How does a small protein hold on to a site that is both greasy and highly charged? Nonpolar side chains gain from being buried, while charged groups and exposed backbone need new partners for any water they lose. That is the problem posed by this target, a coenzyme Q-binding protein COQ10 START domain-containing protein from Dermatophilaceae. The binding effects described here all come from computed structures, and none has been measured.

The target sequence: MTEYVETVDIAVDPQLLFDYLADVANLPRYMPRLSRAEEAGDGAVSVTAAPRLADGSRVEVEGTAWTRVDAPGRTFSWGSVGGRHGYRGSFDIDAHEGGSSLTVRIMSERADADSVRAGLRDVLASIKRLTEGGTTT

The starting binder, a 78-residue minibinder: ERRVRERGNVRVEYDSDDDIVTVLVLLPDGRLVRARQPDDNIEFPDVTVRIRDGVLIISFSGDGRTFPLLDVDVELLN

This is the structural model for those sequences.
Amino acid sequence: MTEYVETVDIAVDPQLLFDYLADVANLPRYMPRLSRAEEAGDGAVSVTAAPRLADGSRVEVEGTAWTRVDAPGRTFSWGSVGGRHGYRGSFDIDAHEGGSSLTVRIMSERADADSVRAGLRDVLASIKRLTEGGTTT
Amino acid sequence: ERRVRERGNVRVEYDSDDDIVTVLVLLPDGRLVRARQPDDNIEFPDVTVRIRDGVLIISFSGDGRTFPLLDVDVELLN
């Protein structure tokens, strides 16, 4: 089990950023492998990934993720409960004068660390683009 | 330890040494699809497979299951 950590500065108020990330409806917007996410009660979220095959067709893979607000306005986490390997992750938001510092942490058994880190950076870049763009309307 | 279950056109394999679930689906048109992912809490996963509007849907279920959002790998084998 390895922890991966990536951080980005986002020019958005910490509470607005938190509200965006913790709204389950927004997960597919910033997690591009997800096609659907819906609340399923008691902190559970029904999720669908929609990878493509080599012939361009899609496959949907469905499952459940758990989510939790650990500290309102600051920390939102997800993961498995009772699993042998305990997959989990969090977004941590720190305030500063220019907006927010957003840190993502995941615990994963994946061996390809470079691919995991690149995926996390892509997620953070998407969040930055999506939330900073909203402030200019 | 490697365990296998087959039902119809679906084969599910679980390797407890690697904690990887492999699902193989043979589609009516002859395509063979493989889905692989790590699984955190398996004695043996419940997997259902269906087709809706031409889309293959693979559902993993069971108490306490969580799928890492970035870890599923799906491949066309033929």

In the starting model, the binder's strand around Leu56 to Phe60 pairs with the target's backbone at Glu60 and Glu62. The binder loop that follows reaches toward the target's Arg33, Leu34 and Val47. All mutations are in the binder.

Does the L70F variant enhance predicted binding? No, binding is about the same. The loop residue keeps its backbone hydrogen bond to the target's Arg33, and the new ring packs against the target's Met31 and Trp78. The added contact brings no clear gain, so the starting design stays.

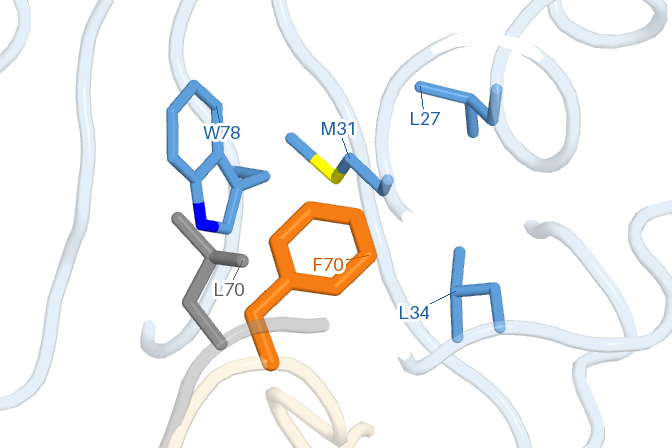
L70F near the target's Met31 and Trp78, with the old binder laid onto the new pose, the old side chain gray, the new one orange and target residues blue. The close-ups each come from a single predicted structure, whose polar contacts are dashed; some don't hold up in repeat predictions, and the text doesn't count them.

Is any binding penalty expected from L76M? None, and no bonus either. Leu76, on the binder's last strand, only grazes the target's Leu53 and Asp55, while methionine rests against Asp55. Elsewhere, the binder's Asp19 loses its salt bridge to the target's Arg84 and a little packing appears. The mutation is not kept.

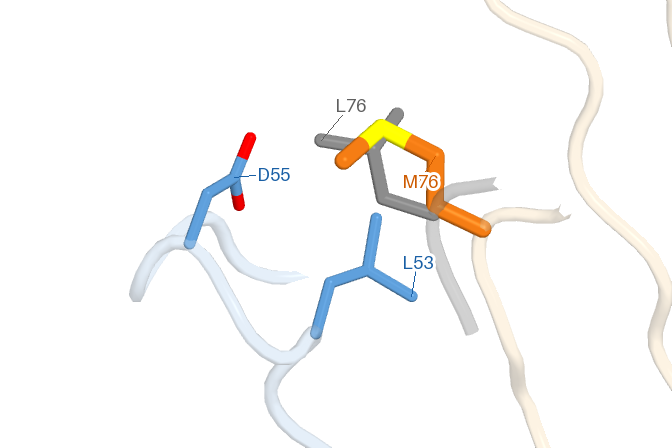
L76M beside the target's Leu53 and Asp55.

Is the R31A variant predicted to bind more strongly? No, it appears to bind far more weakly. From its strand, the binder's Arg31 forms a salt bridge with the target's Asp55 and a hydrogen bond to Ser57. Alanine can do neither, and the variant has no reliable modelled pose, suggesting that this polar link helps fix the binder in place.

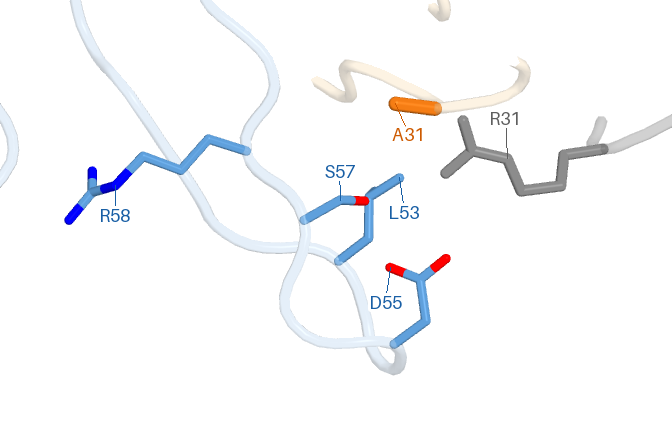
R31A laid onto the earlier design's pose, near the target's Asp55 and Ser57.

Which way is D71E predicted to shift affinity? Neither way; it is likely unchanged. The binder's loop residue Asp71 packs against the target's Arg110 and forms a salt bridge with it. The longer glutamate gives that up and merely brushes the target's Ser108, so this bridge seems dispensable here. Aspartate stays.

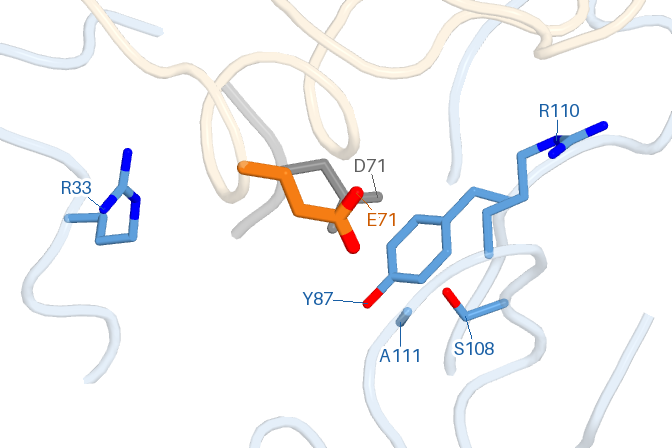
D71E with the target's Arg33, Ser108 and Arg110.

In which direction does I58H push computed binding? Sharply downward. The binder's Ile58 lies in the paired strand, packing on the target's Val59 and making backbone hydrogen bonds with Glu60 and Glu62. With histidine, no convincing pose emerges. A polar ring probably suits this nonpolar spot poorly, and isoleucine's branched side chain also favors strand geometry.

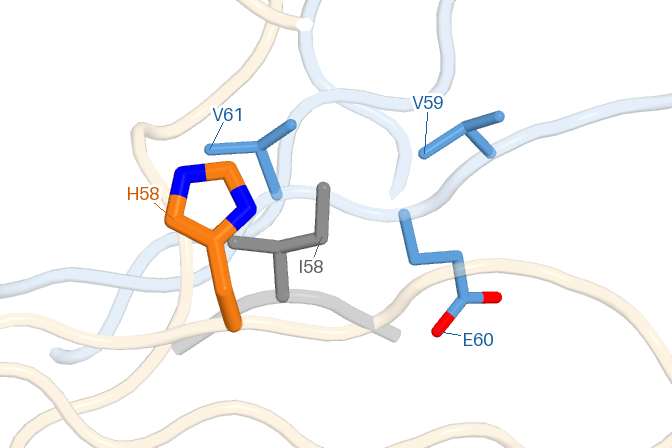
I58H laid onto the earlier design's pose, beside the target's Val59, Glu60 and Val61.

Does V72A help or hurt predicted binding? It hurts. The binder's loop keeps its backbone hydrogen bond to the target's Arg33, but alanine loses the packing that valine makes on the target's Val61. A lone methyl group is probably too small to cover this surface.

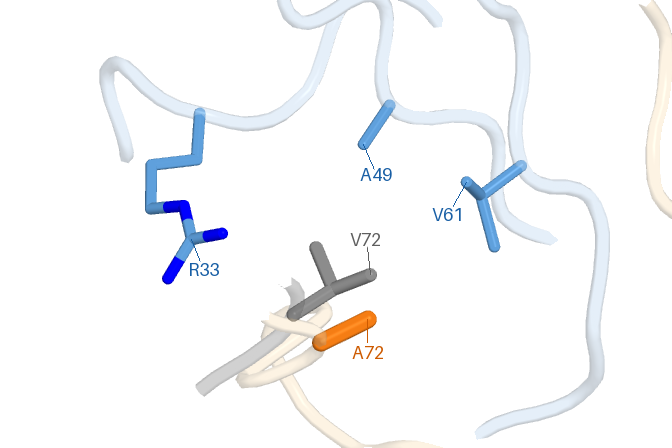
V72A with the target's Arg33, Ala49 and Val61.

Does the F67M variant improve modelled binding? No, it is essentially unaltered. The binder's loop residue Phe67 lies against the target's Gly63, whereas methionine reaches the target's Ala65 and Trp78. One nonpolar contact seems to substitute for another, and phenylalanine is retained.

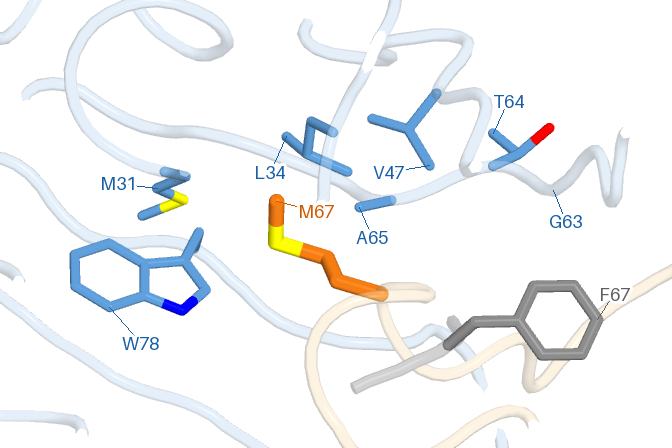
F67M near the target's Gly63, Ala65 and Trp78.

Does F67I carry a predicted binding penalty? No, nor a bonus. Like methionine, isoleucine exchanges the target's Gly63 for Ala65 and Trp78. At this stage the position seems to accept nonpolar side chains of quite different shapes. The starting design is still the best design so far.

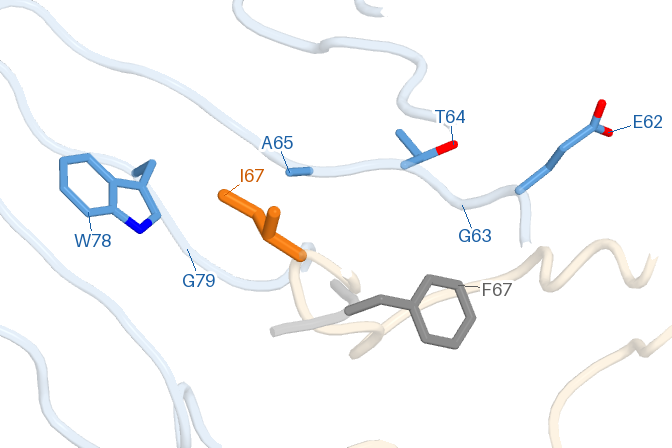
F67I near the target's Gly63, Ala65 and Trp78.

Is the P38N variant expected to bind more tightly? No, it appears comparable. Pro38, in a binder strand, packs on the target's Tyr87. Asparagine preserves that contact and also touches the target's Glu109, so a small polar residue seems acceptable here. It is not adopted.

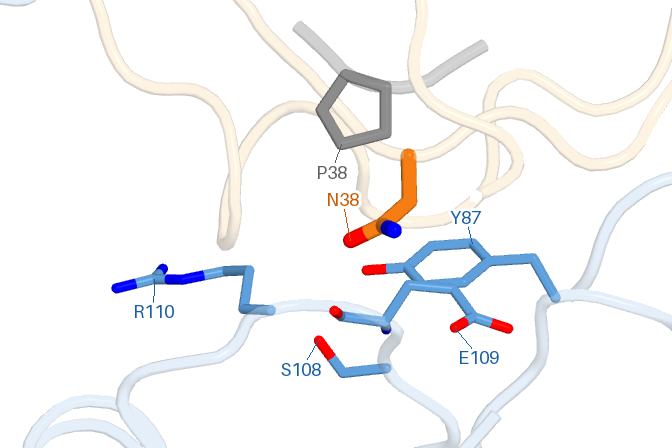
P38N beside the target's Tyr87 and Glu109.

How is V72P predicted to shift affinity? Upward; affinity likely rises. Proline gives up valine's contact with the target's Val61 but packs on Arg33 and Ala49, and its backbone hydrogen-bonds to the target's Arg110 as well as Arg33. The binder's Leu70 loses its own bond to Arg33, while the loop gains packing on the target's Ala49, Trp78 and Val123.

Proline offers more nonpolar surface than alanine and restricts the backbone, which may hold the loop in a shape that fits. V72P is carried forward as the best design so far.

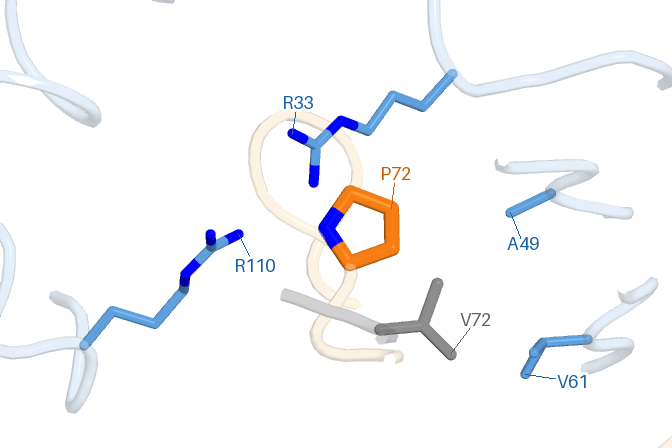
V72P with the target's Arg33, Ala49, Val61 and Arg110.

Where does P38L push predicted binding? Downward. Leucine keeps the contact with the target's Tyr87 and adds Gly86 and Glu109. However, the binder's Phe67 loses the target's Ala65, and the binder's Asp71 and Pro72 lose hydrogen bonds to the target's Ser108 and Arg33, respectively. Leucine's bulk may unsettle the loop, although asparagine was tried before V72P, which limits the comparison.

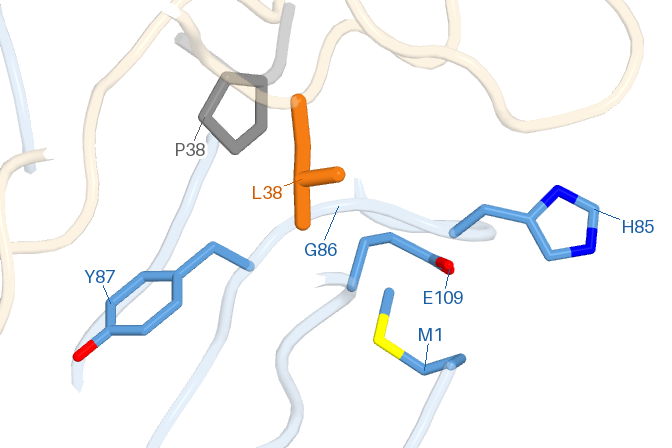
P38L near the target's Gly86, Tyr87 and Glu109.

Is V55R a help or a hindrance to modelled binding? A large hindrance. Val55, in the binder's paired strand, packs on the target's Glu60. Arginine forms a salt bridge with that glutamate but also brings its positive charge close to the target's Arg58, and the binder's Phe67 and Leu69 lose some packing. Repulsion and the disturbed loop plausibly outweigh the new bridge.

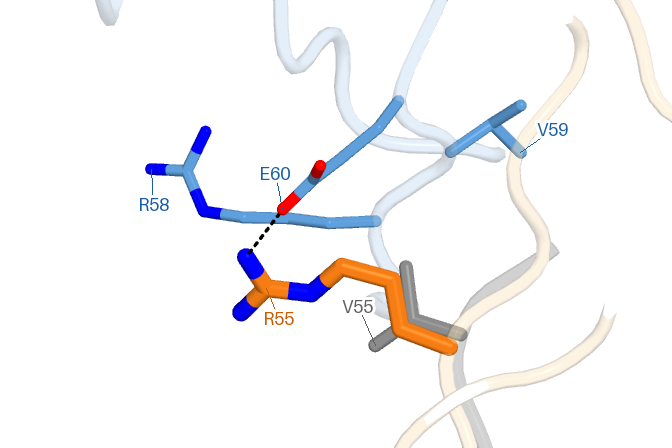
V55R beside the target's Arg58, Val59 and Glu60.

Does the R31Q variant strengthen predicted binding? No, it greatly reduces it, and no dependable pose is found. Glutamine can donate hydrogen bonds, but it is shorter than arginine and uncharged. Since alanine fares as badly, the target's Asp55 and Ser57 seem to need arginine's charge, its reach or both.

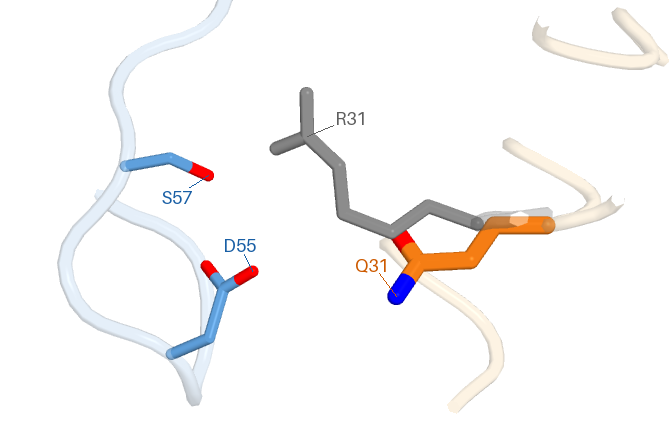
R31Q laid onto the earlier design's pose, near the target's Asp55 and Ser57.

Is there a computed binding penalty for I57K? Yes, there is. The binder's Ile57 lies across the target's Glu60 and Glu62 on the paired strand. Lysine forms a salt bridge with Glu60 but stops packing on Glu62, and the binder's Pro72 loses its hydrogen bond to the target's Arg33. An exposed salt bridge competes with water and may not repay the loss of a good strand former.

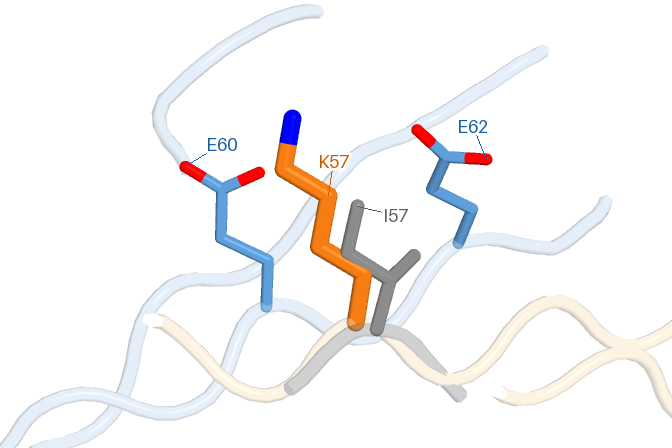
I57K with the target's Glu60 and Glu62.

Is the F67W variant predicted to hold the target more firmly? No, it appears weaker. In the best design so far, the binder's Phe67 nestles among the target's Val47, Ala49, Val61, Glu62, Gly63 and Ala65, and its backbone pairs with Thr64. Tryptophan keeps the nonpolar partners but loses Glu62, Gly63 and the backbone bond. The larger ring probably displaces the loop.

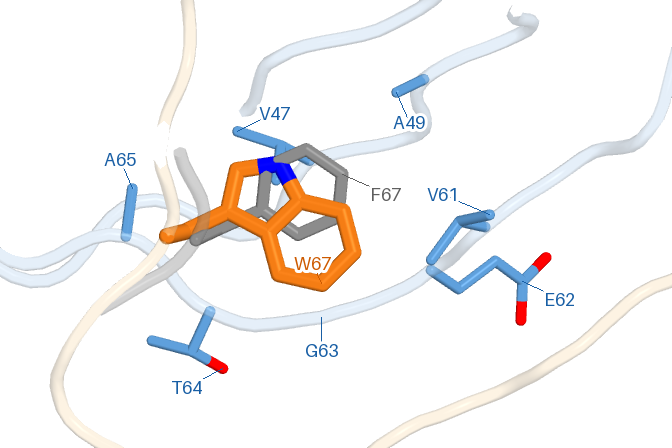
F67W among the target's Val47, Ala49, Val61 and Ala65.

In which direction should F67K move predicted affinity? Steeply downward. Lysine abandons all of phenylalanine's contacts and only skims the target's Ser108. Burying a charge among nonpolar residues is costly, which likely explains why lysine leaves this patch. Methionine and isoleucine, tolerated before V72P, carry no such cost.

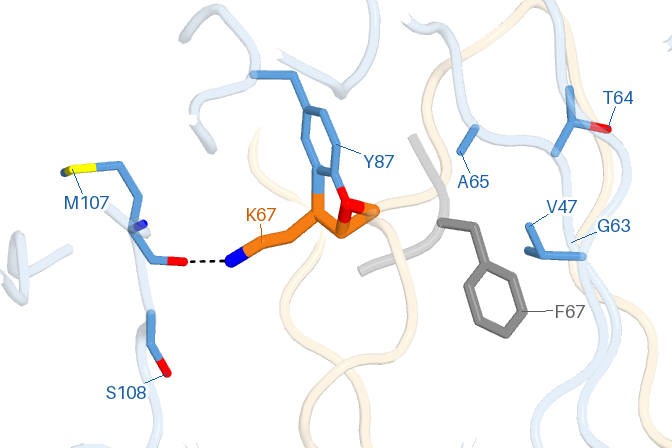
F67K with the target's Val47, Ala65 and Ser108.

Which way does R65P push modelled binding? Upward. The binder's loop residue Arg65 packs on the target's Thr64, whereas proline makes only glancing contact with Thr64 and Trp66. The gains lie elsewhere: the binder's Thr66 now packs on the target's Trp66 and Tyr87, and the binder's Val55 on the target's Val59. Proline probably acts by shaping the loop. R65P/V72P becomes the best design so far.

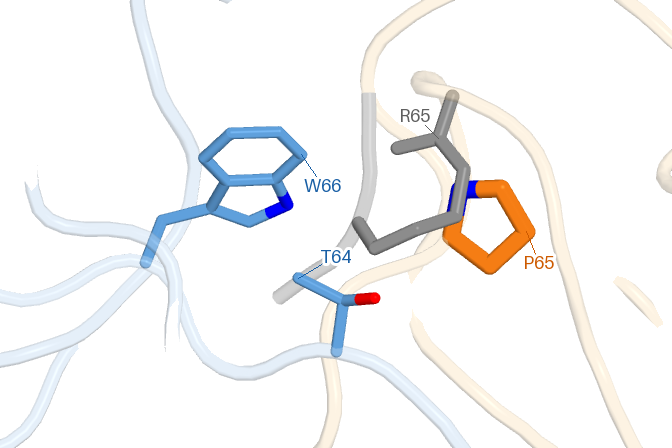
R65P near the target's Thr64 and Trp66.

Is D18E favorable or unfavorable for predicted binding? Unfavorable. Asp18, in another binder loop, hardly reaches the target's His85. With glutamate, a backbone hydrogen bond to His85 forms, but the whole pose shifts. The binder's Pro38, Asp40 and Val55 lose packing, and its Arg52 comes close to the target's like-charged Arg36. The contacts do not explain why so small a change moves the binder.

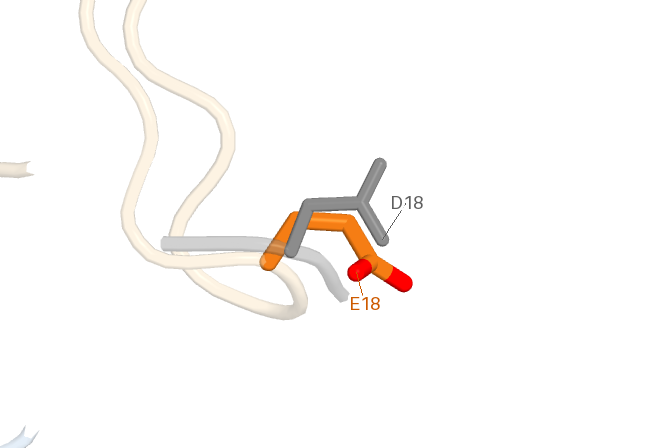
D18E, with the old binder laid onto the new pose.

Does L70F enhance predicted binding when added to R65P/V72P? No, it reduces it greatly. The binder's Leu70 now packs among the target's Met31, Trp78, Leu120 and Val123. Phenylalanine goes instead to the target's Leu34, Ala49 and Val61, the binder's Phe67 moves onto the target's Met31 and Trp78, and the pose shifts. The same mutation is neutral in the starting design, so the reshaped loop seems to leave less room for a ring.

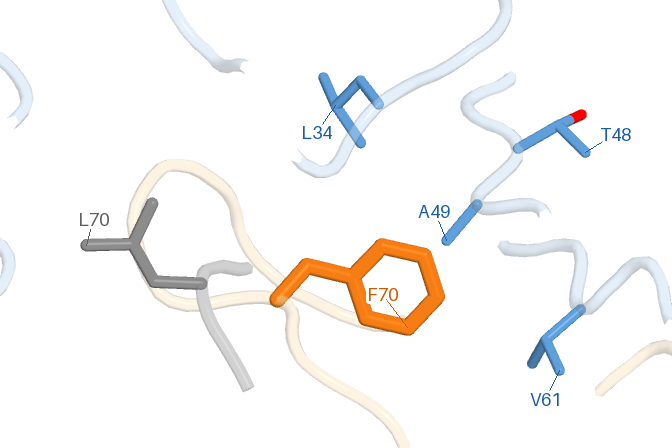
L70F near the target's Leu34, Ala49 and Val61, with the old binder laid onto the new pose.

The best design overall is R65P/V72P, which has a confidently modelled interface and is predicted to bind far better than the start.

Its sequence: ERRVRERGNVRVEYDSDDDIVTVLVLLPDGRLVRARQPDDNIEFPDVTVRIRDGVLIISFSGDGPTFPLLDPDVELLN

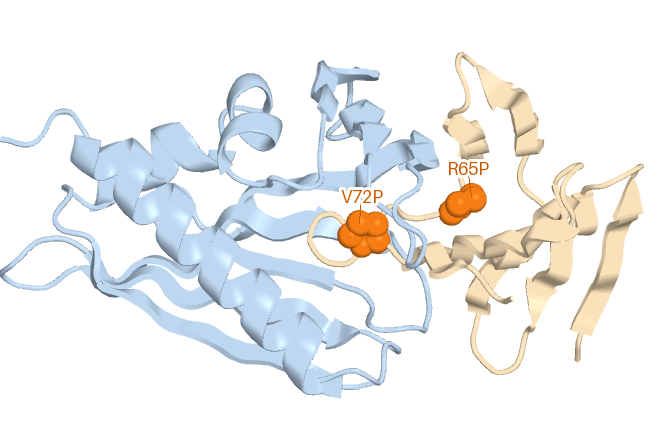
The final complex, with the target pale blue, the binder pale orange and the side chains at R65P and V72P as orange spheres.

What does this target want from a binder? The predictions favor a strand that pairs with the target's backbone at Glu60 and Glu62, with branched nonpolar side chains at binder positions 55, 57 and 58. They also favor arginine at binder position 31, facing the target's Asp55 and Ser57.

In the binder's loop, they favor prolines at 65 and 72, phenylalanine at 67 against the target's Val47, Ala49 and Val61, and leucine at 70 against the target's Met31, Trp78, Leu120 and Val123. Binder positions 71 and 76 tolerate similar side chains, at least in the starting design.

They disfavor replacing the binder's Arg31 with a neutral residue, putting charged or polar side chains at 55, 57 or 58, placing lysine at 67, shrinking 72 to alanine and lengthening Asp18. Once the loop is closely packed, they also disfavor extra bulk at 38, 67 and 70. A new salt bridge or hydrogen bond is not expected to help if it costs the packing around it.